# Editing an antibody against a Clp protease N-terminal domain

The target is a Clp protease N-terminal domain-containing protein from Gammaproteobacteria.

Target sequence: MLRRLNPYCARAMEGAASLCQTRAHAEILPEHWLLKLLEQGEGDLTVLARRYEWDMDAIWQDLLNFLEKLPRSVRSRPQLSDSTQTLMQDAWLRASLAGEEQIRSIHLLMALVDRQSLVRCDGLWPLLTLGVS

Starting antibody Fv, with heavy (HC) and light (LC) chains each numbered sequentially: VH: DVQLQESGPSLVKPSQTLSLTCSVTGDSIPRSRRSWIRKFPGNRLEYMGYVLSSDRKFYNPSLKSRISITRDTSKNQYYLDLNSVTTEDTATYYCANLHRGYWGQGTLVTVSA VL: DIVLTQSPATLSVTPGNSVSLSCRASQSVGTSLHWYQQKSHESPRLLIKYANKRLSGIPSRFSGSGSGTDFTLSINSVETEDFGMYFCQQSYDGPFTFGGGTKLEIK

This is the structural model for those sequences.
Amino acid sequence: MLRRLNPYCARAMEGAASLCQTRAHAEILPEHWLLKLLEQGEGDLTVLARRYEWDMDAIWQDLLNFLEKLPRSVRSRPQLSDSTQTLMQDAWLRASLAGEEQIRSIHLLMALVDRQSLVRCDGLWPLLTLGVS
Amino acid sequence: DVQLQESGPSLVKPSQTLSLTCSVTGDSIPRSRRSWIRKFPGNRLEYMGYVLSSDRKFYNPSLKSRISITRDTSKNQYYLDLNSVTTEDTATYYCANLHRGYWGQGTLVTVSA
Amino acid sequence: DIVLTQSPATLSVTPGNSVSLSCRASQSVGTSLHWYQQKSHESPRLLIKYANKRLSGIPSRFSGSGSGTDFTLSINSVETEDFGMYFCQQSYDGPFTFGGGTKLEIK
Repeated sequence: MLRRLNPYCARAMEGAASLCQTRAHAEILPEHWLLKLLEQGEGDLTVLARRYEWDMDAIWQDLLNFLEKLPRSVRSRPQLSDSTQTLMQDAWLRASLAGEEQIRSIHLLMALVDRQSLVRCDGLWPLLTLGVS
Repeated sequence: DVQLQESGPSLVKPSQTLSLTCSVTGDSIPRSRRSWIRKFPGNRLEYMGYVLSSDRKFYNPSLKSRISITRDTSKNQYYLDLNSVTTEDTATYYCANLHRGYWGQGTLVTVSA
Repeated sequence: DIVLTQSPATLSVTPGNSVSLSCRASQSVGTSLHWYQQKSHESPRLLIKYANKRLSGIPSRFSGSGSGTDFTLSINSVETEDFGMYFCQQSYDGPFTFGGGTKLEIK
């Protein structure tokens, strides 16, 4: 599944894993991955942020605050959370049905819109409104 | 332009349910975190809670057993219900979109026998 | 709950002078601290979000600074329309909380 990520999403996942190790978090949550996707500042997220006038400073700070509050665990290697695995599976289904060979960040975002319970950070609400007309 | 407008009774008897409506124009209810805030006599503000696009909700623990925030997207409205009110619930009630800084004009609700 | 203590409670100023309003948090709120103005018979108006991000349409004489526990709203060259109440609010942890306010009044 990880090998199906495009380079942009894959770099963000590597960053998310590193962040979890630095912060002593046991699981890589979708929020870790999203923080790293936003940190890179390119691709589909940047286009959408401009088009829908997202308050990127607010999203960024709310993610940081959420991650800071996570419990620390004594683990040497973080694992993907169930939510992150489900997000990746849902995103792959979208990419596959569209005839694409790799998961792009837009597939991740639309999977989140369809299954909003995958994220716990309420500050992510702007990303989740993409399906609202 | 975005506008929020509170409506509901200005007088409620103790032990009853206070019910308020926020009507939103120029924006869609699911597109924002929809909050209720109240201002007590003496200028003390209290954040009551919110509802999100996912219908996920947060309630201030001080109110959790008494508060309900709901929405109706087809009417572009969201609602506050506060059960078992006392005179201490007398306040000006605001609906708000805090992240964009939009507030309704506020409605004074007095709780008295 | 995170307590926000605003000082002074009342600040008297002659128009044209500059002022600073203080908000102190009982624990760190990072930069998740916001400033509102409320004039008589009006609803609150958001001025500054995330400590120092002035909203579009807010005059440049308003500025915010600080992080952690100590925050300041500065108003350079106060104008007569600036008089009213000023509140800080934190969004770091639930429940969100407001400060007790500072009344800015004409000297």

Every structure and binding outcome here is a computed prediction, and nothing has been measured.

## Around target Gln61 and Trp125

Round 1 makes the edit LC Thr31Lys, and the predicted verdict is stabilizing for binding. The threonine hydrogen-bonds to target Gln61, whereas the lysine only grazes it, so the contacts don't explain the gain. This design becomes the reference, the best so far and the basis for further edits.

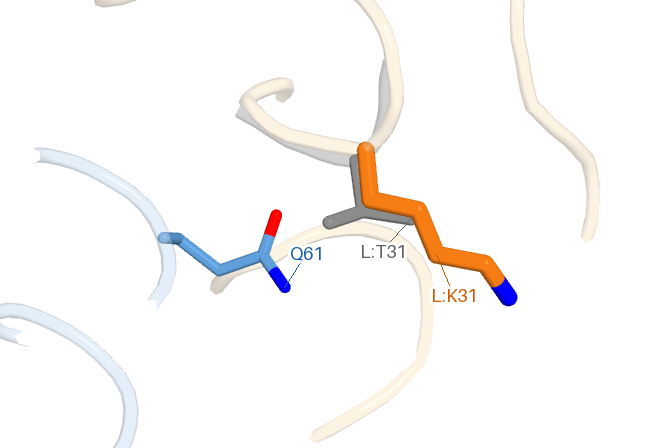
LC Thr31Lys beside target Gln61, with the old side chain gray, the new one orange and target residues blue. Here and below, any dashes link polar atoms that lie close in one sampled model; the description keeps to bonds found in a majority of the models.

Modeling suggests that with HC His99Asn and LC Gly30Ser, in round 2, the binder gains affinity. The asparagine rests against target Trp125 as the histidine does, while the serine adds a hydrogen bond to target Gln61. That bond may help, though the edits' effects can't be separated. Both enter the reference.

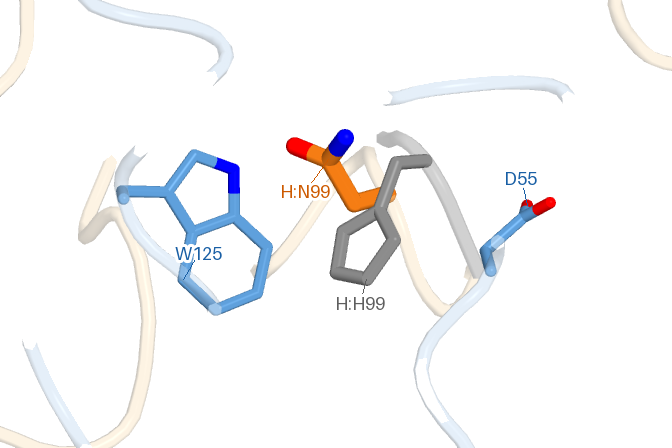
HC His99Asn with target Asp55 and Trp125.

## The target's Asp122 loop and the contacts beyond it

For round 3's HC Tyr50Phe, HC Arg56Val and LC Asp93Ser, the predicted outcome is a large loss. In the reference, HC Tyr50 hydrogen-bonds to target Asp122, HC Arg56 forms a salt bridge with that same aspartate, and LC Asp93 pairs with target Lys69. The edits remove the hydroxyl and charges responsible, and the variant cannot be placed reliably on the target.

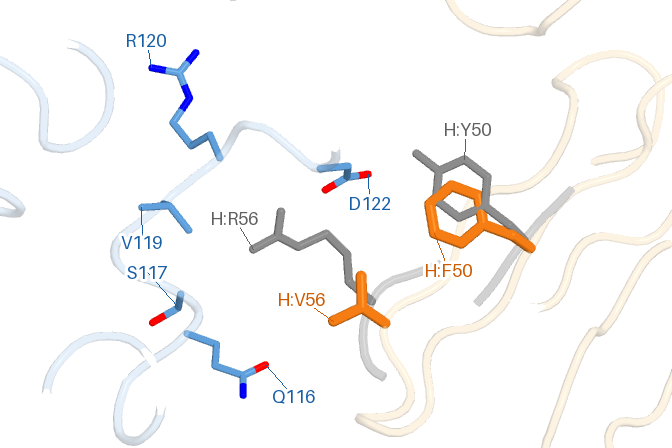
HC Arg56Val and HC Tyr50Phe, overlaid on the earlier pose, near target Gln116, Val119 and Asp122.

Carrying HC Arg31Lys and LC Ser30Gly, the round 4 binder is predicted to bind more weakly than the reference. The lysine still touches target Val132 but lacks arginine's hydrogen bond to its backbone, and the glycine gives up the bond to target Gln61. Either loss could matter.

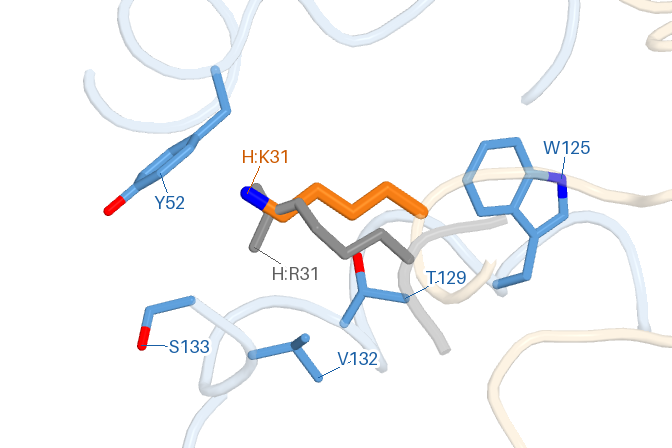
HC Arg31Lys near target Thr129, Val132 and Ser133.

Round 5 combines HC Ser54Lys, LC Tyr50Arg and LC Tyr92Arg, and the computed verdict is strongly destabilizing. In the reference, the serine touches target Gln116, while the tyrosines lie along a target helix and hydrogen-bond to its Asp62 and Glu68. No dependable pose emerges for the variant. Flexible, charged side chains may be poor substitutes for those flat rings, even with acids nearby.

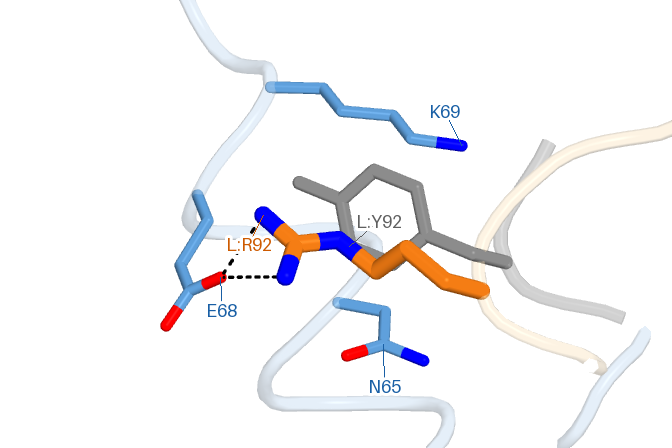
LC Tyr92Arg with target Asn65, Glu68 and Lys69.

With HC Asn99His, LC Lys31Thr and LC Tyr92Phe in round 6, modeling suggests a steep drop in affinity. The first two restore starting residues, keeping contact with target Trp125 and recovering threonine's bond to target Gln61. Phenylalanine preserves the ring's packing but cannot hydrogen-bond to target Glu68. The drop may reflect both that missing hydroxyl and the reversal of earlier gains.

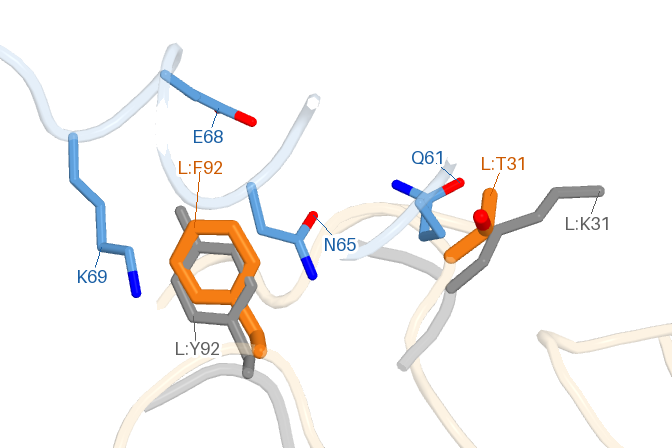
LC Tyr92Phe and LC Lys31Thr with target Gln61, Asn65, Glu68 and Lys69.

The expected outcome of round 7, HC Arg56Leu with HC Asn99Gln, is a large loss. The glutamine adds a hydrogen bond to target Trp125, but the leucine makes no lasting contact, forfeiting arginine's hold on target Asp122 and the Val119 backbone. As in round 3, a hydrophobic side chain seems ill suited to this polar loop.

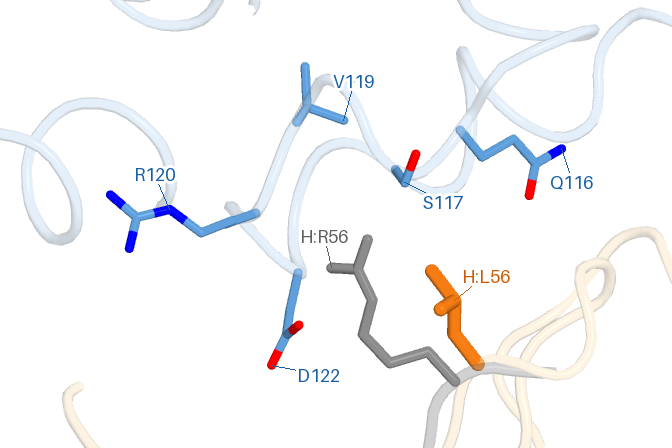
HC Arg56Leu near target Gln116, Val119 and Asp122.

## The target surface from Trp125 to Val132

Carrying HC Ser32Tyr and LC Lys31Pro, the round 8 binder has a far weaker predicted interaction than the reference. The original residues only brush target Trp125 and Gln61, respectively, yet the variant has no trustworthy pose. The tyrosine might crowd the interface, or the proline might distort its loop.

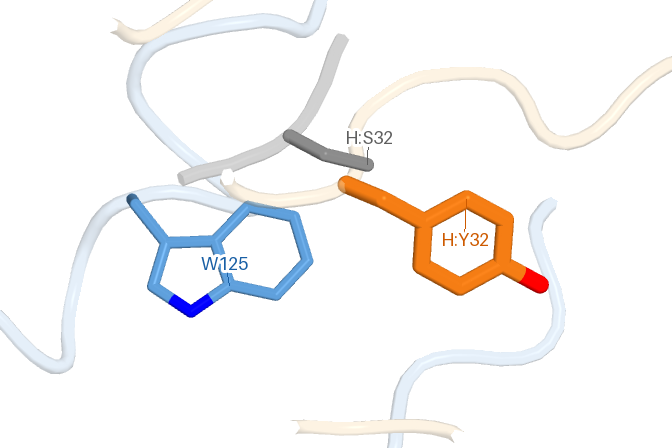
HC Ser32Tyr beside target Trp125.

Round 9 brings HC Pro30Ala, HC Ser54Pro and HC Asn99Asp, and the predicted verdict is stabilizing. The alanine loosens contact with target Val132, and the new proline lets go of target Gln116. The aspartate, however, adds a hydrogen bond to target Trp125, whose ring NH suits a carboxylate partner. Elsewhere, HC Arg33 forms a salt bridge with target Asp62 and HC Arg56 settles against target Leu128. No edit can take sole credit, and all three join the reference.

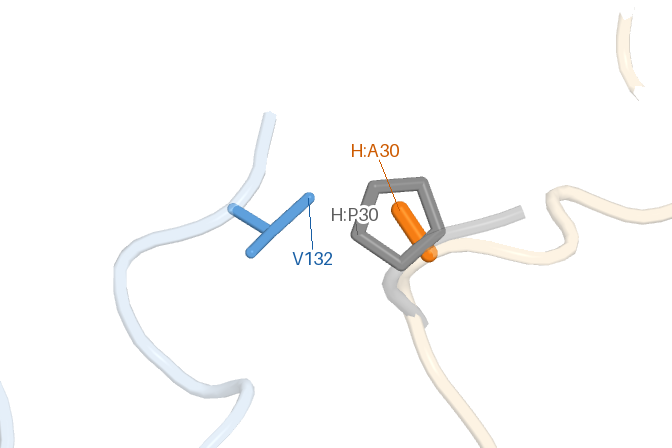
HC Pro30Ala beside target Val132.

Modeling suggests that HC Leu52Lys with LC Tyr50Glu, in round 10, costs a great deal of affinity. In the reference, the leucine sits against target Trp125, and the tyrosine covers target Ala58 and Gln61 while bonding to Asp62. The variant's pose is unresolved. Both edits put charge where there was packing, and target Asp62 may repel the glutamate.

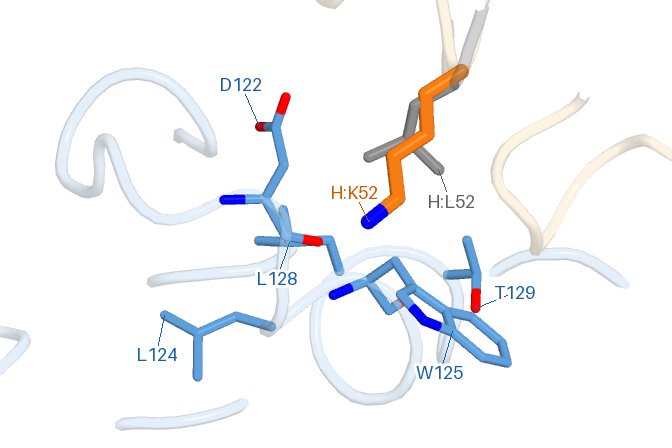
HC Leu52Lys, overlaid on the earlier pose, near target Asp122, Trp125 and Leu128.

For HC Ala30Thr in round 11, the predicted outcome is a wash. Alanine skims target Thr129 and Val132, and threonine skims only Thr129, suggesting a peripheral position. The salt bridge from HC Arg33 to target Asp62 also disappears without evident cost. The reference keeps alanine.

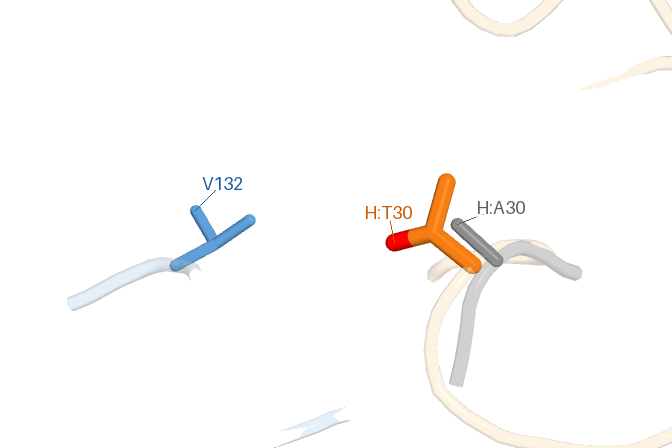
HC Ala30Thr beside target Val132.

## The rim and the charged contacts

Carrying LC Arg54Ser and LC Gly94Asn, the round 12 binder is expected to roughly match the reference. Neither position holds a steady contact with the target before or after, which probably explains the tolerance. Neither edit is kept.

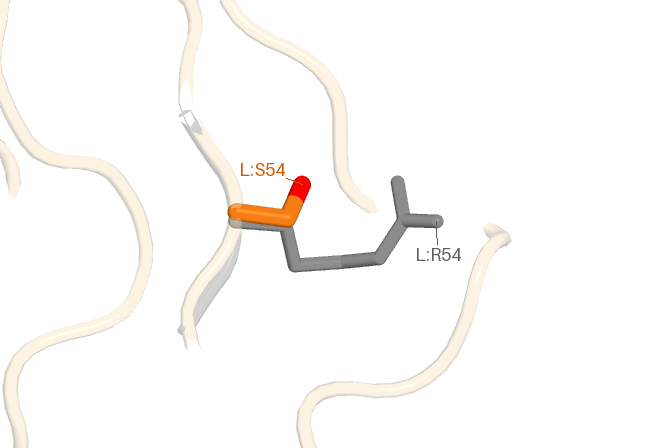
LC Arg54Ser, with no target residue close enough to draw.

Round 13 tries HC Arg33Lys and HC Arg56Lys, and the computed verdict is strongly destabilizing. HC Lys33 still touches target Trp125, and HC Lys56 still bonds to the target Val119 backbone. But the salt bridges to target Asp62 and Asp122 are gone, as is the bond to the Gln116 backbone. Charge alone appears insufficient, perhaps because arginine's broad guanidinium group can engage several partners at once.

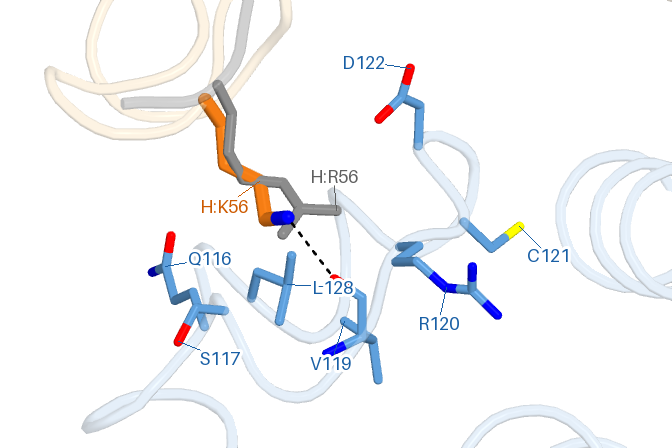
HC Arg56Lys near target Gln116, Val119, Asp122 and Leu128.

With HC Ser32Met and LC Lys49Asn in round 14, modeling suggests the binder loses affinity. Methionine leans on target Trp125 as serine does. The shorter, neutral asparagine drops the salt bridge from framework residue LC Lys49 to target Asp55, which is the likelier cause.

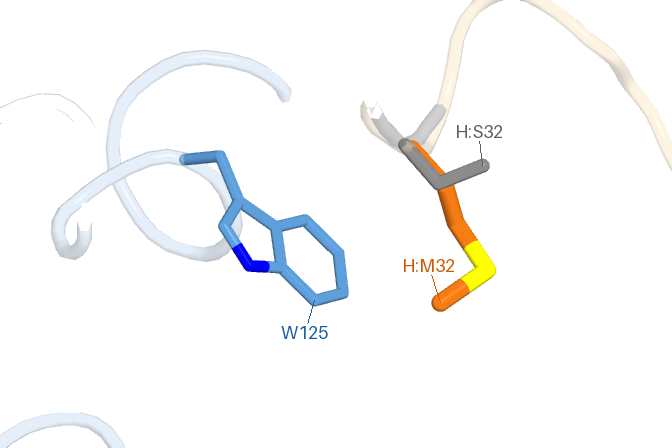
HC Ser32Met beside target Trp125.

## The target's Trp125 patch and Asn65 helix

Round 15 tests HC Leu52Lys alone, and the predicted outcome is a large loss. The lysine keeps leucine's contact with target Trp125 and even gains a salt bridge and a backbone hydrogen bond with target Asp122. Meanwhile, HC Tyr50 stops packing against that aspartate, HC Arg56 loses the target Gln116 backbone, and HC Arg33 loses target Asp62. The new charge seems to disturb an established network, and may have contributed in round 10 too.

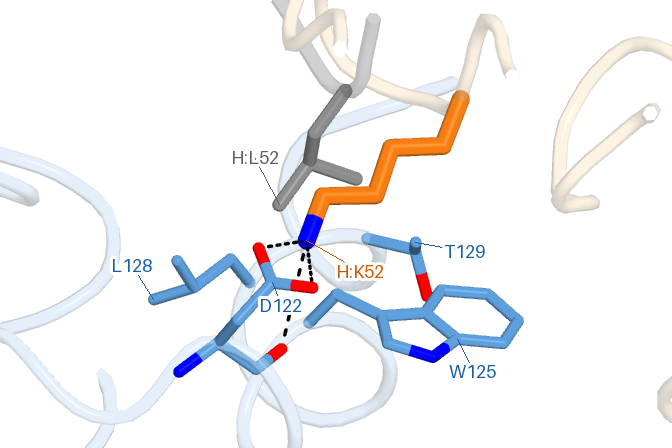
HC Leu52Lys with target Asp122, Trp125, Leu128 and Thr129.

Carrying HC Arg31Ile, LC Ser30Thr and LC Ser32Lys, the round 16 binder is predicted to bind far more weakly than the reference. Isoleucine makes only glancing contacts where arginine lies against target Val132 and bonds to the Ser133 backbone. Threonine loses the bond to target Gln61, and lysine trades the bond to target Asn65 for a salt bridge with Asp62. HC Arg33 loses that same partner, and HC Asp99 loses its bond to target Trp125, so the damage looks widely spread.

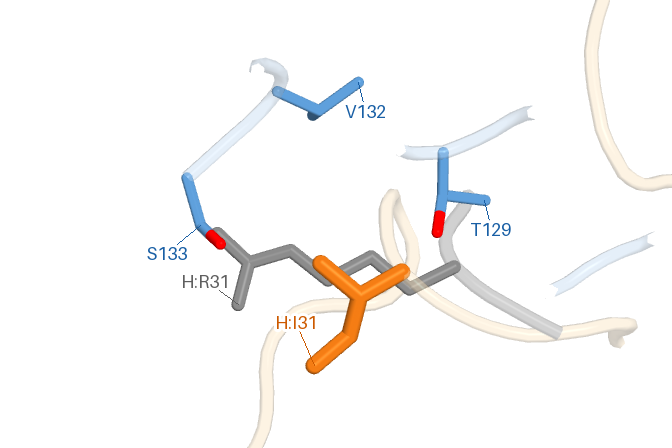
HC Arg31Ile near target Thr129, Val132 and Ser133.

Round 17 makes the edit LC Ser32Tyr, and the predicted verdict is strongly destabilizing. Tyrosine replaces serine's hydrogen bond to target Asn65 with packing there and new bonds to target Gln61. Around it, LC Ser30, LC Tyr50 and LC Tyr92 lose their bonds to target Gln61, Asp62 and Glu68, respectively. The bulky ring probably nudges its neighbours out of position.

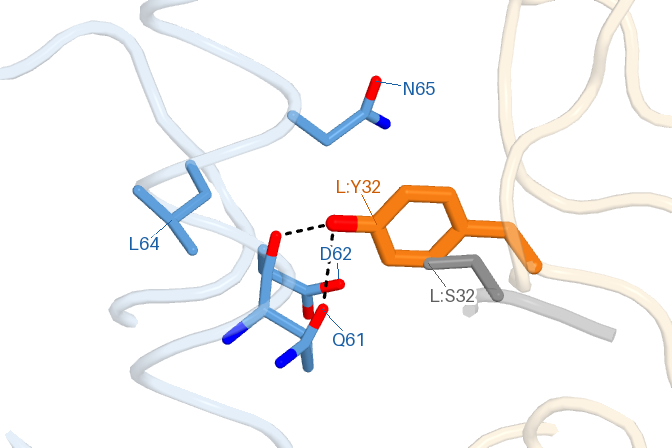
LC Ser32Tyr with target Gln61, Asp62, Leu64 and Asn65.

## What this target wants from a binder

The best design is the reference from round 9, predicted to bind far better than the start and with a confidently modelled interface. It carries HC Pro30Ala, HC Ser54Pro, HC His99Asp, LC Gly30Ser and LC Thr31Lys.

Its sequence: VH: DVQLQESGPSLVKPSQTLSLTCSVTGDSIARSRRSWIRKFPGNRLEYMGYVLSPDRKFYNPSLKSRISITRDTSKNQYYLDLNSVTTEDTATYYCANLDRGYWGQGTLVTVSA VL: DIVLTQSPATLSVTPGNSVSLSCRASQSVSKSLHWYQQKSHESPRLLIKYANKRLSGIPSRFSGSGSGTDFTLSINSVETEDFGMYFCQQSYDGPFTFGGGTKLEIK

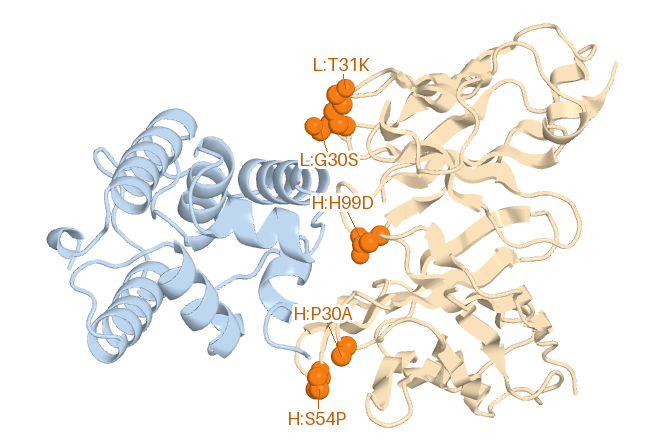
The final complex, with the target pale blue, the binder pale orange and side chains that differ from the start as orange spheres.

On the heavy chain, the predictions favor arginine at HC 56 and tyrosine at HC 50 to hold the target's Asp122 loop. Around target Trp125, they favor leucine at HC 52, aspartate at HC 99 and arginine at HC 33, with another arginine at HC 31 reaching target Val132 and Ser133.

On the light chain, they favor small serines at LC 30 and LC 32 for target Gln61 and Asn65, lysine over threonine at LC 31, and tyrosines at LC 50 and LC 92 that both pack and hydrogen-bond. Complementary charges complete the interface: LC Lys49 and LC Lys53 face target Asp55 and Asp57, and LC Asp93 faces target Lys69. Many of these preferences rest on grouped edits, and LC Lys53 is never varied.

HC 30, LC 54 and LC 94 appear to tolerate some change. The predictions argue against replacing the interface arginines, even with lysine, and most directly against lysine at HC 52 or tyrosine at LC 32, where new contacts come at the expense of the neighbours' existing ones.